# A minibinder against a xylose isomerase-like TIM barrel

The target is a xylose isomerase-like TIM barrel from the Bacteroidota/Chlorobiota group.

Target sequence: MLFAAHIARQFMDQLPGLRLTLDISHWCNVHESLLDDQPEAVQMALKRTDHIHSRVGHPEGPQVTDPRAPEWKQAVERHFSWWDTVVKQKIDAGKNLSMTPEFGPPTYMPAVPYTGQPLGNQWEINKHMMDLWKQRYGQ

Starting binder sequence: QRNKRARVERDEDGNLVVIIEIDDEEFRFIIDKKVGIRVVIFRDEDGDLNLRFLDKYGETVLELRLQ

Predicted structure:
């Protein structure tokens, strides 16, 4: 879903009152970066967020293989830095924020060629993200 | 009282056209037919207009709310 990032930008440009469910992982893939090159677009989206999908993306895909793996530490930390901004904004405004774990199955999750065995366990990964969220932002 | 409406049409080339009307002003957004996105339009419990974009697997890839 690379197209979803382009749609969001079109809508945000035209509709200043727009609120979002944020899945910023798709933007990483579209921009082929962890969005260091897009500070204004990121700030615009973070300011407009009322719900978070906690999928972690990377420059070459909307979903890392397993966010528990050490090679993805930078991507995971970057996504949490964006989510920190949204959480702080909601706390400061006295407003609620909600989150849904959103790591997907194949095709989102890579699979071993020929056997089709997924490289990770979707349920365990989404539980891990929920646990990290609770640990970081409290109960 | 919010005067916001939305609809989805197909253009002559088969592209998806999302049309949003706010206070008699019309905004048009074109999504290439090859993307395979479906749009669900609904009003939530607060009466706000929502657009949910779904991929072919039924996963929500974008959700917008107009207050």
């Amino acid at each position: 879903m690379l197209f979803a990032a382009h749609i969001a930008r079109q809508f945000m440009d035209q509709l200043p009152g727009l609120r979002l469910t944020l899945d910023i992982s798709h933007w990483c893939n579209v921009h082929e970066s962890l969005l260091d090159d897009q500070p204004e677009a990121v700030q615009m989206a973070l300011k407009r967020t009322d719900h978070i999908h906690s999928r972690v993306g990377h420059p070459e895909g909307p979903q890392v293989t397993d966010p528990r793996a050490p090679e993805w530490k930078q991507a995971v930390e970057r996504h949490f830095s964006w989510w920190d901004t949204v959480v702080k904004q909601k706390i400061d405004a006295g407003k609620n924020l909600s989150m849904t774990p959103e790591f997907g199955p194949p095709t989102y999750m890579p699979a071993v060629p020929y056997t089709g065995q997924p490289l990770g366990n979707q349920w365990e990964i989404n539980k891990h993200m929920m646990d990290l969220w609770k640990q970081r932002y409290g109960q | 009282q919010r005067n916001k409406r939305a609809r989805v049409e197909r253009d002559e080339d088969g592209n998806l056209v999302v049309i949003i009307e706010i206070d008699d002003e019309e905004f048009r957004f074109i999504i290439d037919k090859k993307v395979g996105i479906r749009v669900v339009i609904f009003r939530d419990e607060d009466g706000d207009l929502n657009l949910r974009f779904l991929d072919k697997y039924g996963e929500t890839v974008l959700e917008l709310r107009l207050q």

All structures and binding outcomes here are computed predictions, and none has been tested by experiment.

## The binder's sheet and its hydrophobic face

The first variant changes the binder's Phe29 to Glu, Ile31 to Val, Tyr57 to Phe and Leu66 to Ile, which seems to hurt predicted binding severely. No reliable pose emerges. In the starting design, which remains the incumbent, Phe29 on strand 3 lies against target Gln10, Phe11, Gln14 and Leu15, and Ile31 against target Ile7. Putting a charge on this largely nonpolar surface is a plausible cause.

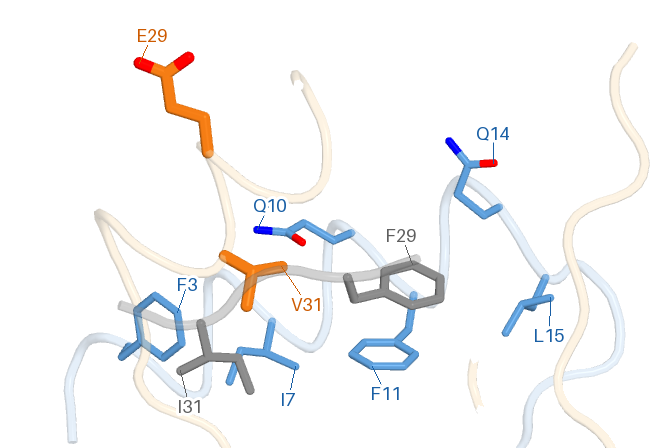
Phe29 to Glu and Ile31 to Val, overlaid on the earlier pose near target Ile7, Phe11 and Leu15, with old side chains gray, new ones orange and target residues blue. The close-ups each come from a single predicted structure, whose polar contacts are dashed; the text follows the consensus of the predictions, so the two can differ.

For Ile22 to Tyr, Phe53 to Trp and Arg65 to Glu, the computed verdict is far worse. Tyr22 gains contact with target Leu15, but Trp53 keeps only target Phe11, losing Ile7. On strand 6, Glu65 retains the backbone hydrogen bond to target Arg19 while replacing a salt bridge to target Asp50 with a probably repulsive pairing of like charges.

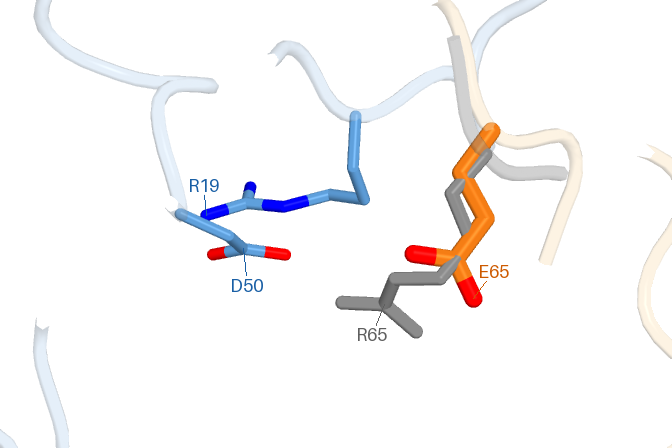
Arg65 to Glu beside target Arg19 and Asp50.

With Ile20 to Leu, Val35 to Ile, Asp55 to Arg and Leu64 to Phe, predicted binding is diminished. Phe64 adds target Ala8 and Leu20 to its contacts, and Leu20 and Ile35 of the binder keep their predecessors' partners. Arg55 leaves target Met1 and only grazes His26, Asn29 and Val30. The contacts do not clearly explain the loss.

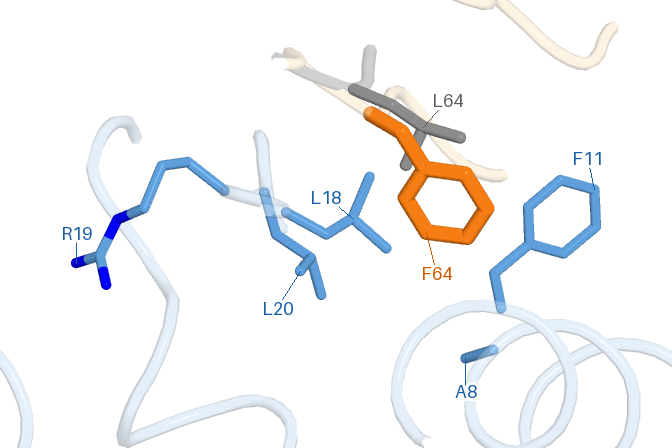
Leu64 to Phe among target Ala8, Phe11, Leu18 and Leu20.

The variant with Ile22 to Val, Phe27 to Ser and Leu62 to Thr is modelled as a much poorer binder than the incumbent. Position 22 stays marginal, Ser27 largely relinquishes target Leu15, and Thr62 trades target Ile7 and Ala8 for Leu2. Small polar side chains probably cover these hydrophobic surfaces poorly.

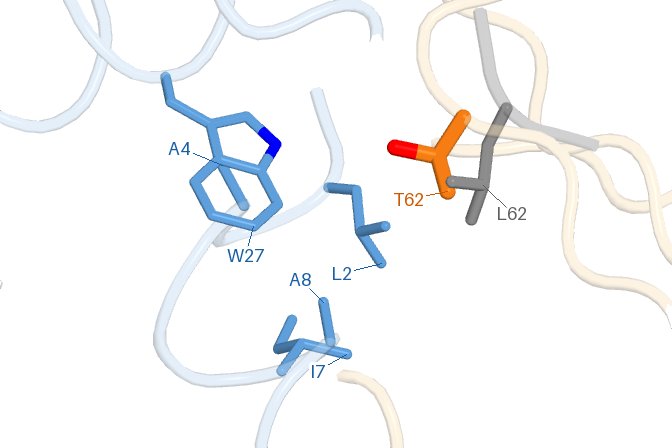
Leu62 to Thr near target Leu2, Ile7 and Ala8.

## Strand 6 and the flanking loops

I would call Glu59 to Asp, Glu63 to Tyr and Arg65 to Leu a loss for predicted binding. Asp59 escapes the like charge of target Glu102 and hydrogen-bonds to target Tyr108, while Tyr63 rests on target Thr21. The backbone pairing survives, but Leu65 cannot form the salt bridge to target Asp50. That may contribute, although the substitutions cannot be separated.

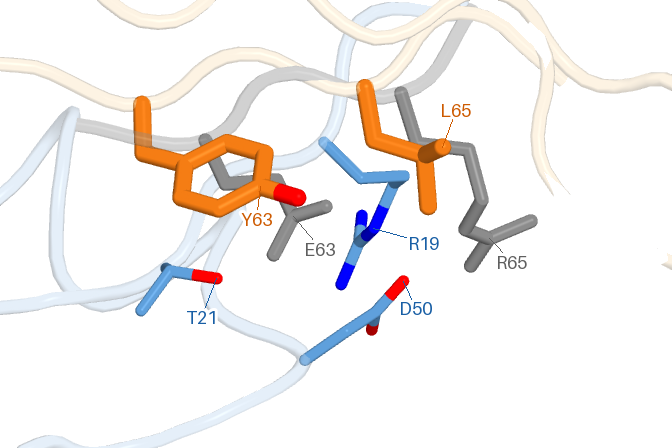
Arg65 to Leu and Glu63 to Tyr beside target Arg19, Thr21 and Asp50.

Relative to the incumbent, Ile22 to Met, Val35 to Met and Glu59 to Asp weaken the modelled association. Asp59 again bonds to target Tyr108, and Met22 remains peripheral. Met35 loses target Phe3, which the binder's Phe53 and Leu62 now touch, and Leu62 loses target Ile7. This rearrangement may outweigh the new hydrogen bond.

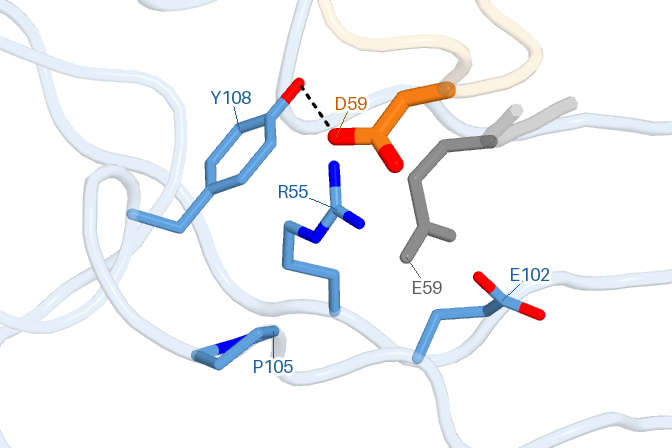
Glu59 to Asp near target Glu102 and Tyr108.

## The surface around target Ile7 and Phe11

Changing Val18 to Asn, Ile31 to Trp and Leu64 to Ile appears very damaging to predicted binding. The variant has no dependable pose. In the incumbent, Val18 and Leu64 both touch target Phe11, so a polar amide at 18 may be unsuitable, as may a bulky indole against target Ile7.

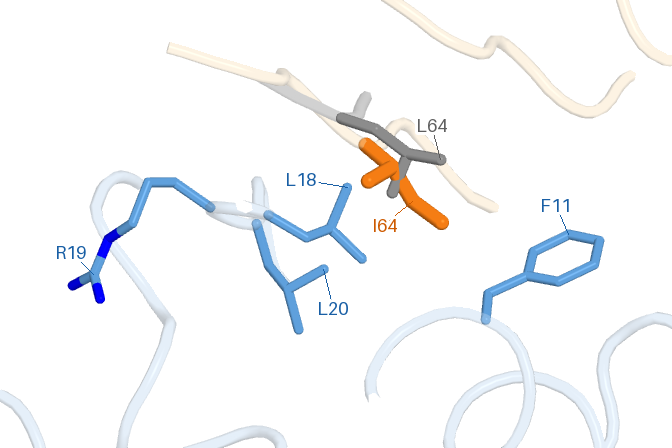
Leu64 to Ile beside target Phe11, Leu18 and Leu20.

For Phe29 to Trp, Ile31 to Ala, Phe53 to Tyr and Glu59 to Asp, the prediction is far worse. Again the binder cannot be placed with confidence. Positions 29, 31 and 53 cover target Ile7 and Phe11 in the incumbent, and enlarging both rings while shortening their neighbour may spoil the fit.

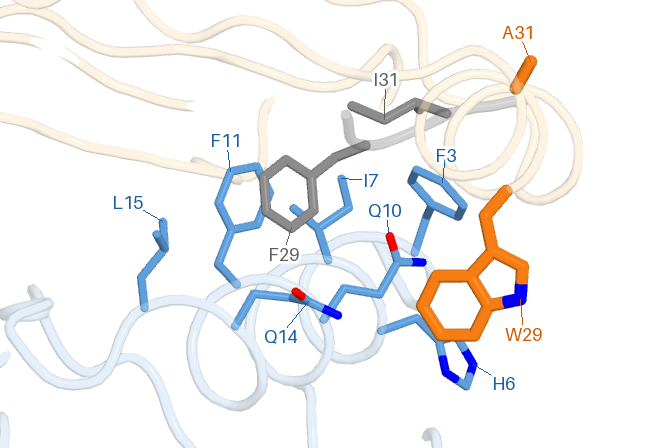
Phe29 to Trp and Ile31 to Ala, overlaid on the earlier pose near target Ile7, Gln10, Phe11 and Leu15.

With Phe27 to Tyr, Phe29 to Met, Ile31 to Gly and Tyr57 to Asn, expected binding is sharply diminished. No credible complex results. Glycine removes the side chain facing target Ile7 and tends to destabilize strands, while methionine replaces the ring facing target Phe11. Either could be responsible.

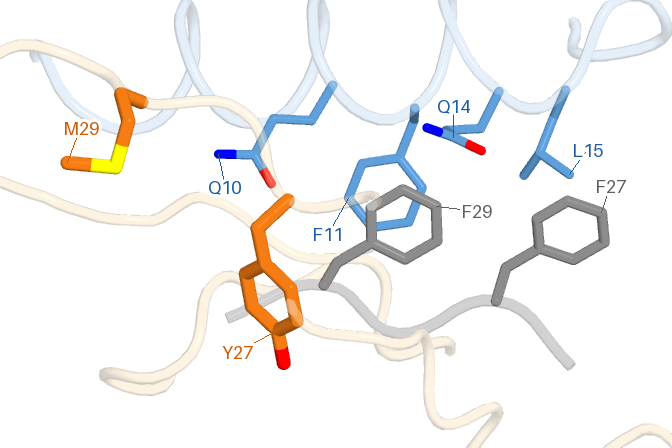
Phe29 to Met and Phe27 to Tyr, overlaid on the earlier pose near target Gln10, Phe11, Gln14 and Leu15.

The variant with Lys34 to Arg, Phe53 to Leu, Thr60 to Ala and Leu64 to Met is predicted to bind better than the incumbent. Met64 retains target Phe11 and Leu18 and extends to Leu20, while the binder's Leu66 gains target Leu15. Arg34 only brushes target Met1, Leu53 withdraws from target Ile7 and Phe11, and Ala60 loses target His53. A smaller residue at 53 and a flexible one at 64 may let the surfaces settle together. All four substitutions carry forward in the new incumbent.

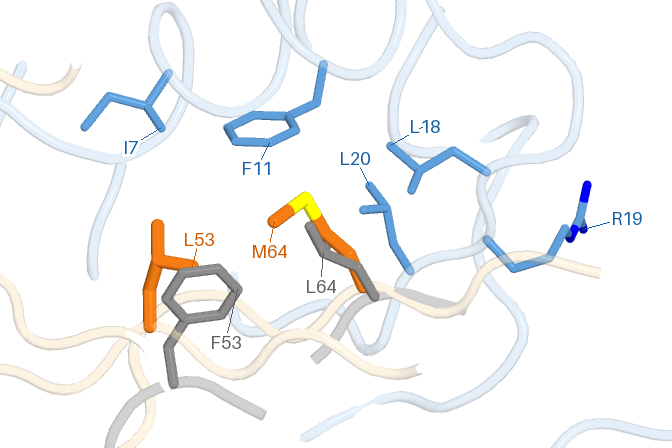
Leu64 to Met and Phe53 to Leu near target Ile7, Phe11, Leu18 and Leu20.

I would judge Ile22 to Ala, Ile31 to Glu and Ile37 to Tyr a heavy loss for computed binding. The pose becomes uncertain. Positions 22 and 37 make little contact in the incumbent, so suspicion falls on the carboxylate placed near target Ile7. Every replacement of Ile31 so far accompanies this failure, though never on its own.

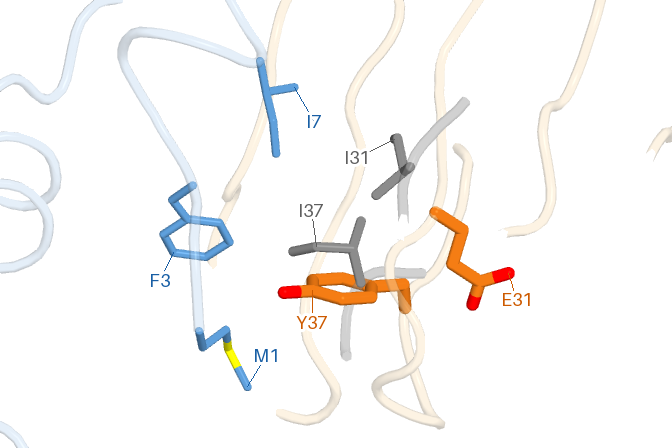
Ile37 to Tyr and Ile31 to Glu, overlaid on the earlier pose near target Met1, Phe3 and Ile7.

## The pairing with the target's strand

Relative to the incumbent, Arg34 to Ser, Glu63 to Ser, Met64 to Ile and Arg65 to Asn leave the predicted association about the same, and are not retained. The Asp50 salt bridge and contacts with Leu15 and Leu20 of the target disappear, yet the backbone bonds to target Arg19 and Thr21 persist. The salt bridge therefore seems dispensable, perhaps because Asn65 also removes the repulsion from target Arg19. Ile64 is tolerated here, so it is unlikely to explain the earlier failure alone.

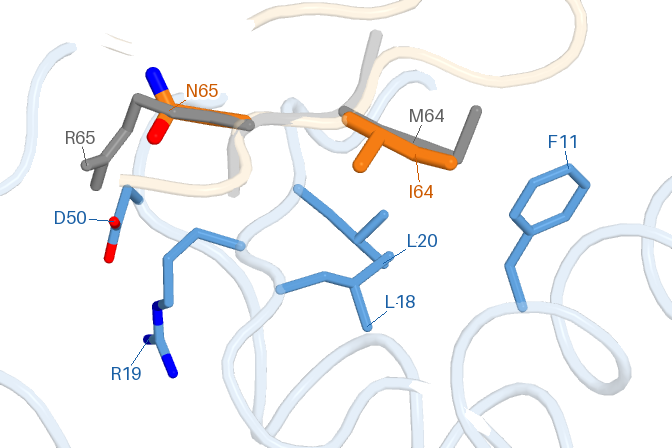
Met64 to Ile and Arg65 to Asn beside target Phe11, Arg19, Leu20 and Asp50.

Changing Arg28 to Phe, Leu62 to Lys and Glu63 to Asn seems to harm modelled binding greatly. No trustworthy pose is found. Arg28 scarcely meets the target in the incumbent, and position 63 has just tolerated serine. The likelier problem is lysine replacing the leucine against target Ala8, consistent with the poor result involving Thr62.

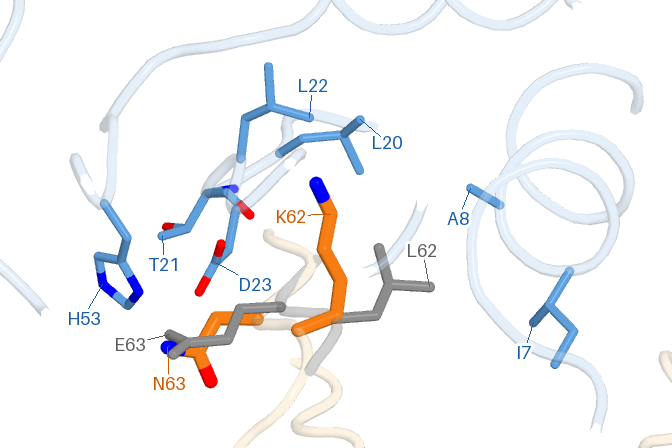
Leu62 to Lys and Glu63 to Asn, overlaid on the earlier pose near target Ile7, Ala8 and Thr21.

For Glu63 to Thr, Met64 to Glu and Leu66 to Tyr, the computed verdict is much worse. The binder's placement is again unresolved. Glu64 would bury a charge among target Phe11, Leu18 and Leu20, and Tyr66 may crowd target Leu15 and Leu18.

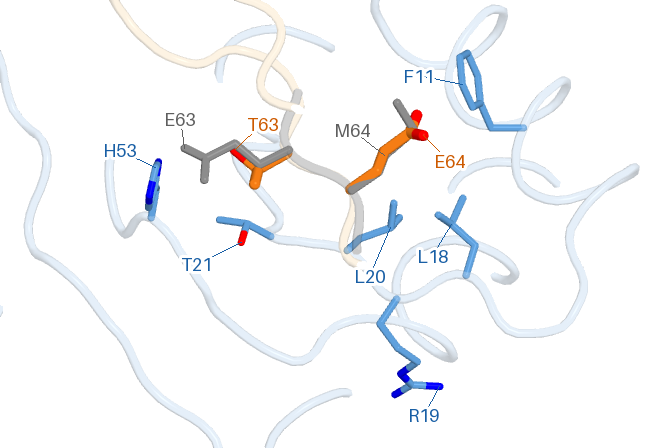
Met64 to Glu and Glu63 to Thr near target Phe11, Leu18, Leu20 and Thr21.

## The rim around target Phe3 and His26

With Ile30 to Pro, Val35 to Tyr and Asp55 to Leu, predicted binding is enhanced. Val35 touches only target Leu2 in the incumbent, whereas Tyr35 spans target Met1, Phe3 and Ile7. Leu55, replacing a nearly idle aspartate, joins it on Phe3, and Pro30 stays marginal. Covering this hydrophobic patch from two loops probably supplies the gain, and the variant becomes the incumbent.

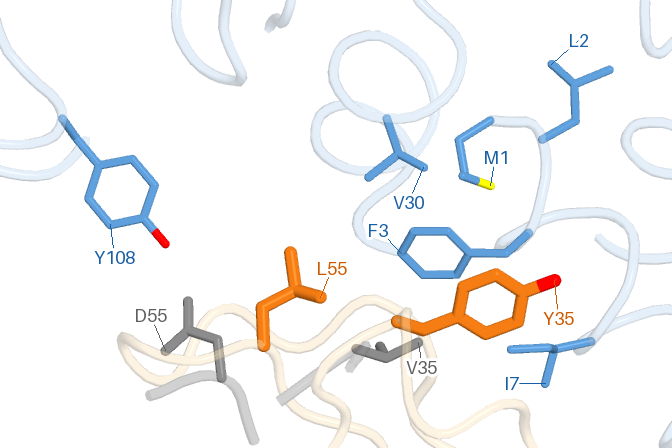
Val35 to Tyr and Asp55 to Leu near target Met1, Phe3 and Ile7.

The variant with Ile22 to Thr, Pro30 to Glu and Ala60 to Pro is expected to bind about as well as the incumbent, which stands. Thr22 and Glu30 shed faint contacts, and Pro60 settles against target His26. These positions appear peripheral, and proline at 30 seems unnecessary.

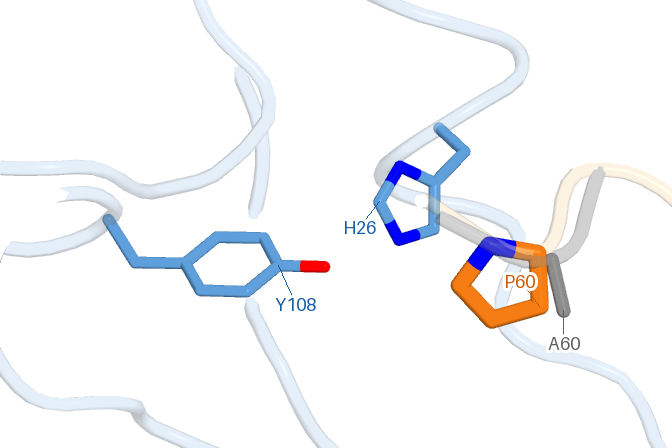
Ala60 to Pro near target His26 and Tyr108.

I would call Ile22 to Trp, Arg28 to Tyr and Tyr35 to Val a setback for predicted binding. Trp22 reaches target Leu15 and Gly17, and Tyr28 remains marginal, but Val35 loses target Phe3 and Ile7 and only skims Met1. This reversal supports a role for Tyr35, without isolating it.

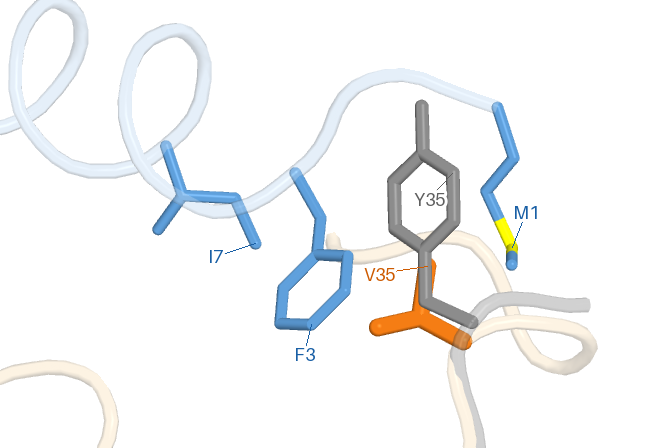
Tyr35 to Val beside target Met1, Phe3 and Ile7.

Relative to the incumbent, Phe27 to Ile, Ile37 to Leu and Val61 to Phe strengthen the modelled association, and are kept. Phe61 preserves the backbone hydrogen bond to target Trp27 and adds packing against target Phe3, Ala4, Ile7 and Trp27. Leu37 stays on Phe3, while Ile27 keeps target Gln14 but loses Leu15. The binder's Leu55 also gains target His26 and Val30. The new ring, set among nonpolar and aromatic neighbours, is the most plausible contributor.

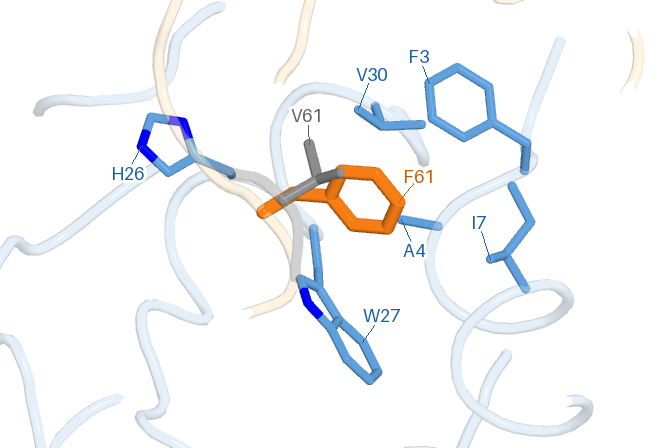
Val61 to Phe among target Phe3, Ala4, Ile7 and Trp27.

## What the target asks of a binder

This last variant is the best overall, with a confidently modelled interface and far better predicted binding than the starting design.

Final binder sequence: QRNKRARVERDEDGNLVVIIEIDDEEIRFPIDKRYGLRVVIFRDEDGDLNLRLLLKYGEAFLEMRLQ

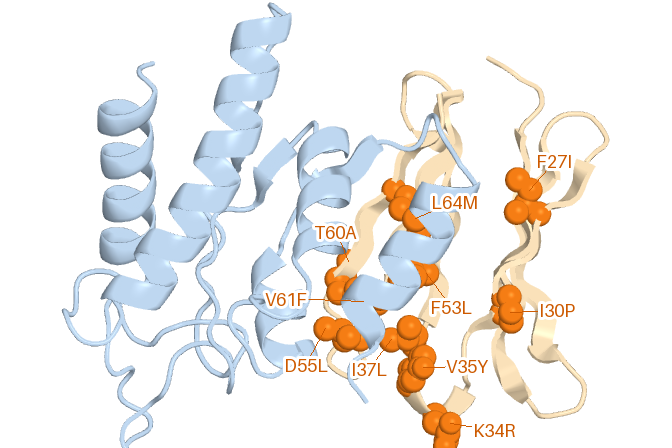
The final complex, with the target pale blue, the binder pale orange and side chains that differ from the start as orange spheres.

The predictions favor hydrophobic coverage of the target's helical face, anchored by backbone pairing from binder positions 63 and 65 to target Thr21 and Arg19. Around target Phe11, they favor Phe29 with aliphatic binder residues at 18, 20 and 53, and methionine or a similar side chain at 64. The binder's Leu62 and Leu66 cover target Ala8 and the target's Leu15 and Leu18, respectively. Around target Phe3, the favored binder residues are aromatic at 35 and 61 and leucine at 37 and 55. Ile31 is best preserved, while positions 22, 30, 63 and 65 have some latitude.

The predictions disfavor charged or small polar residues at binder positions 18, 27, 29, 31, 62 and 64, larger rings at 53, and an acid at 65 facing target Asp50. Because every variant combines substitutions, these preferences remain inferences.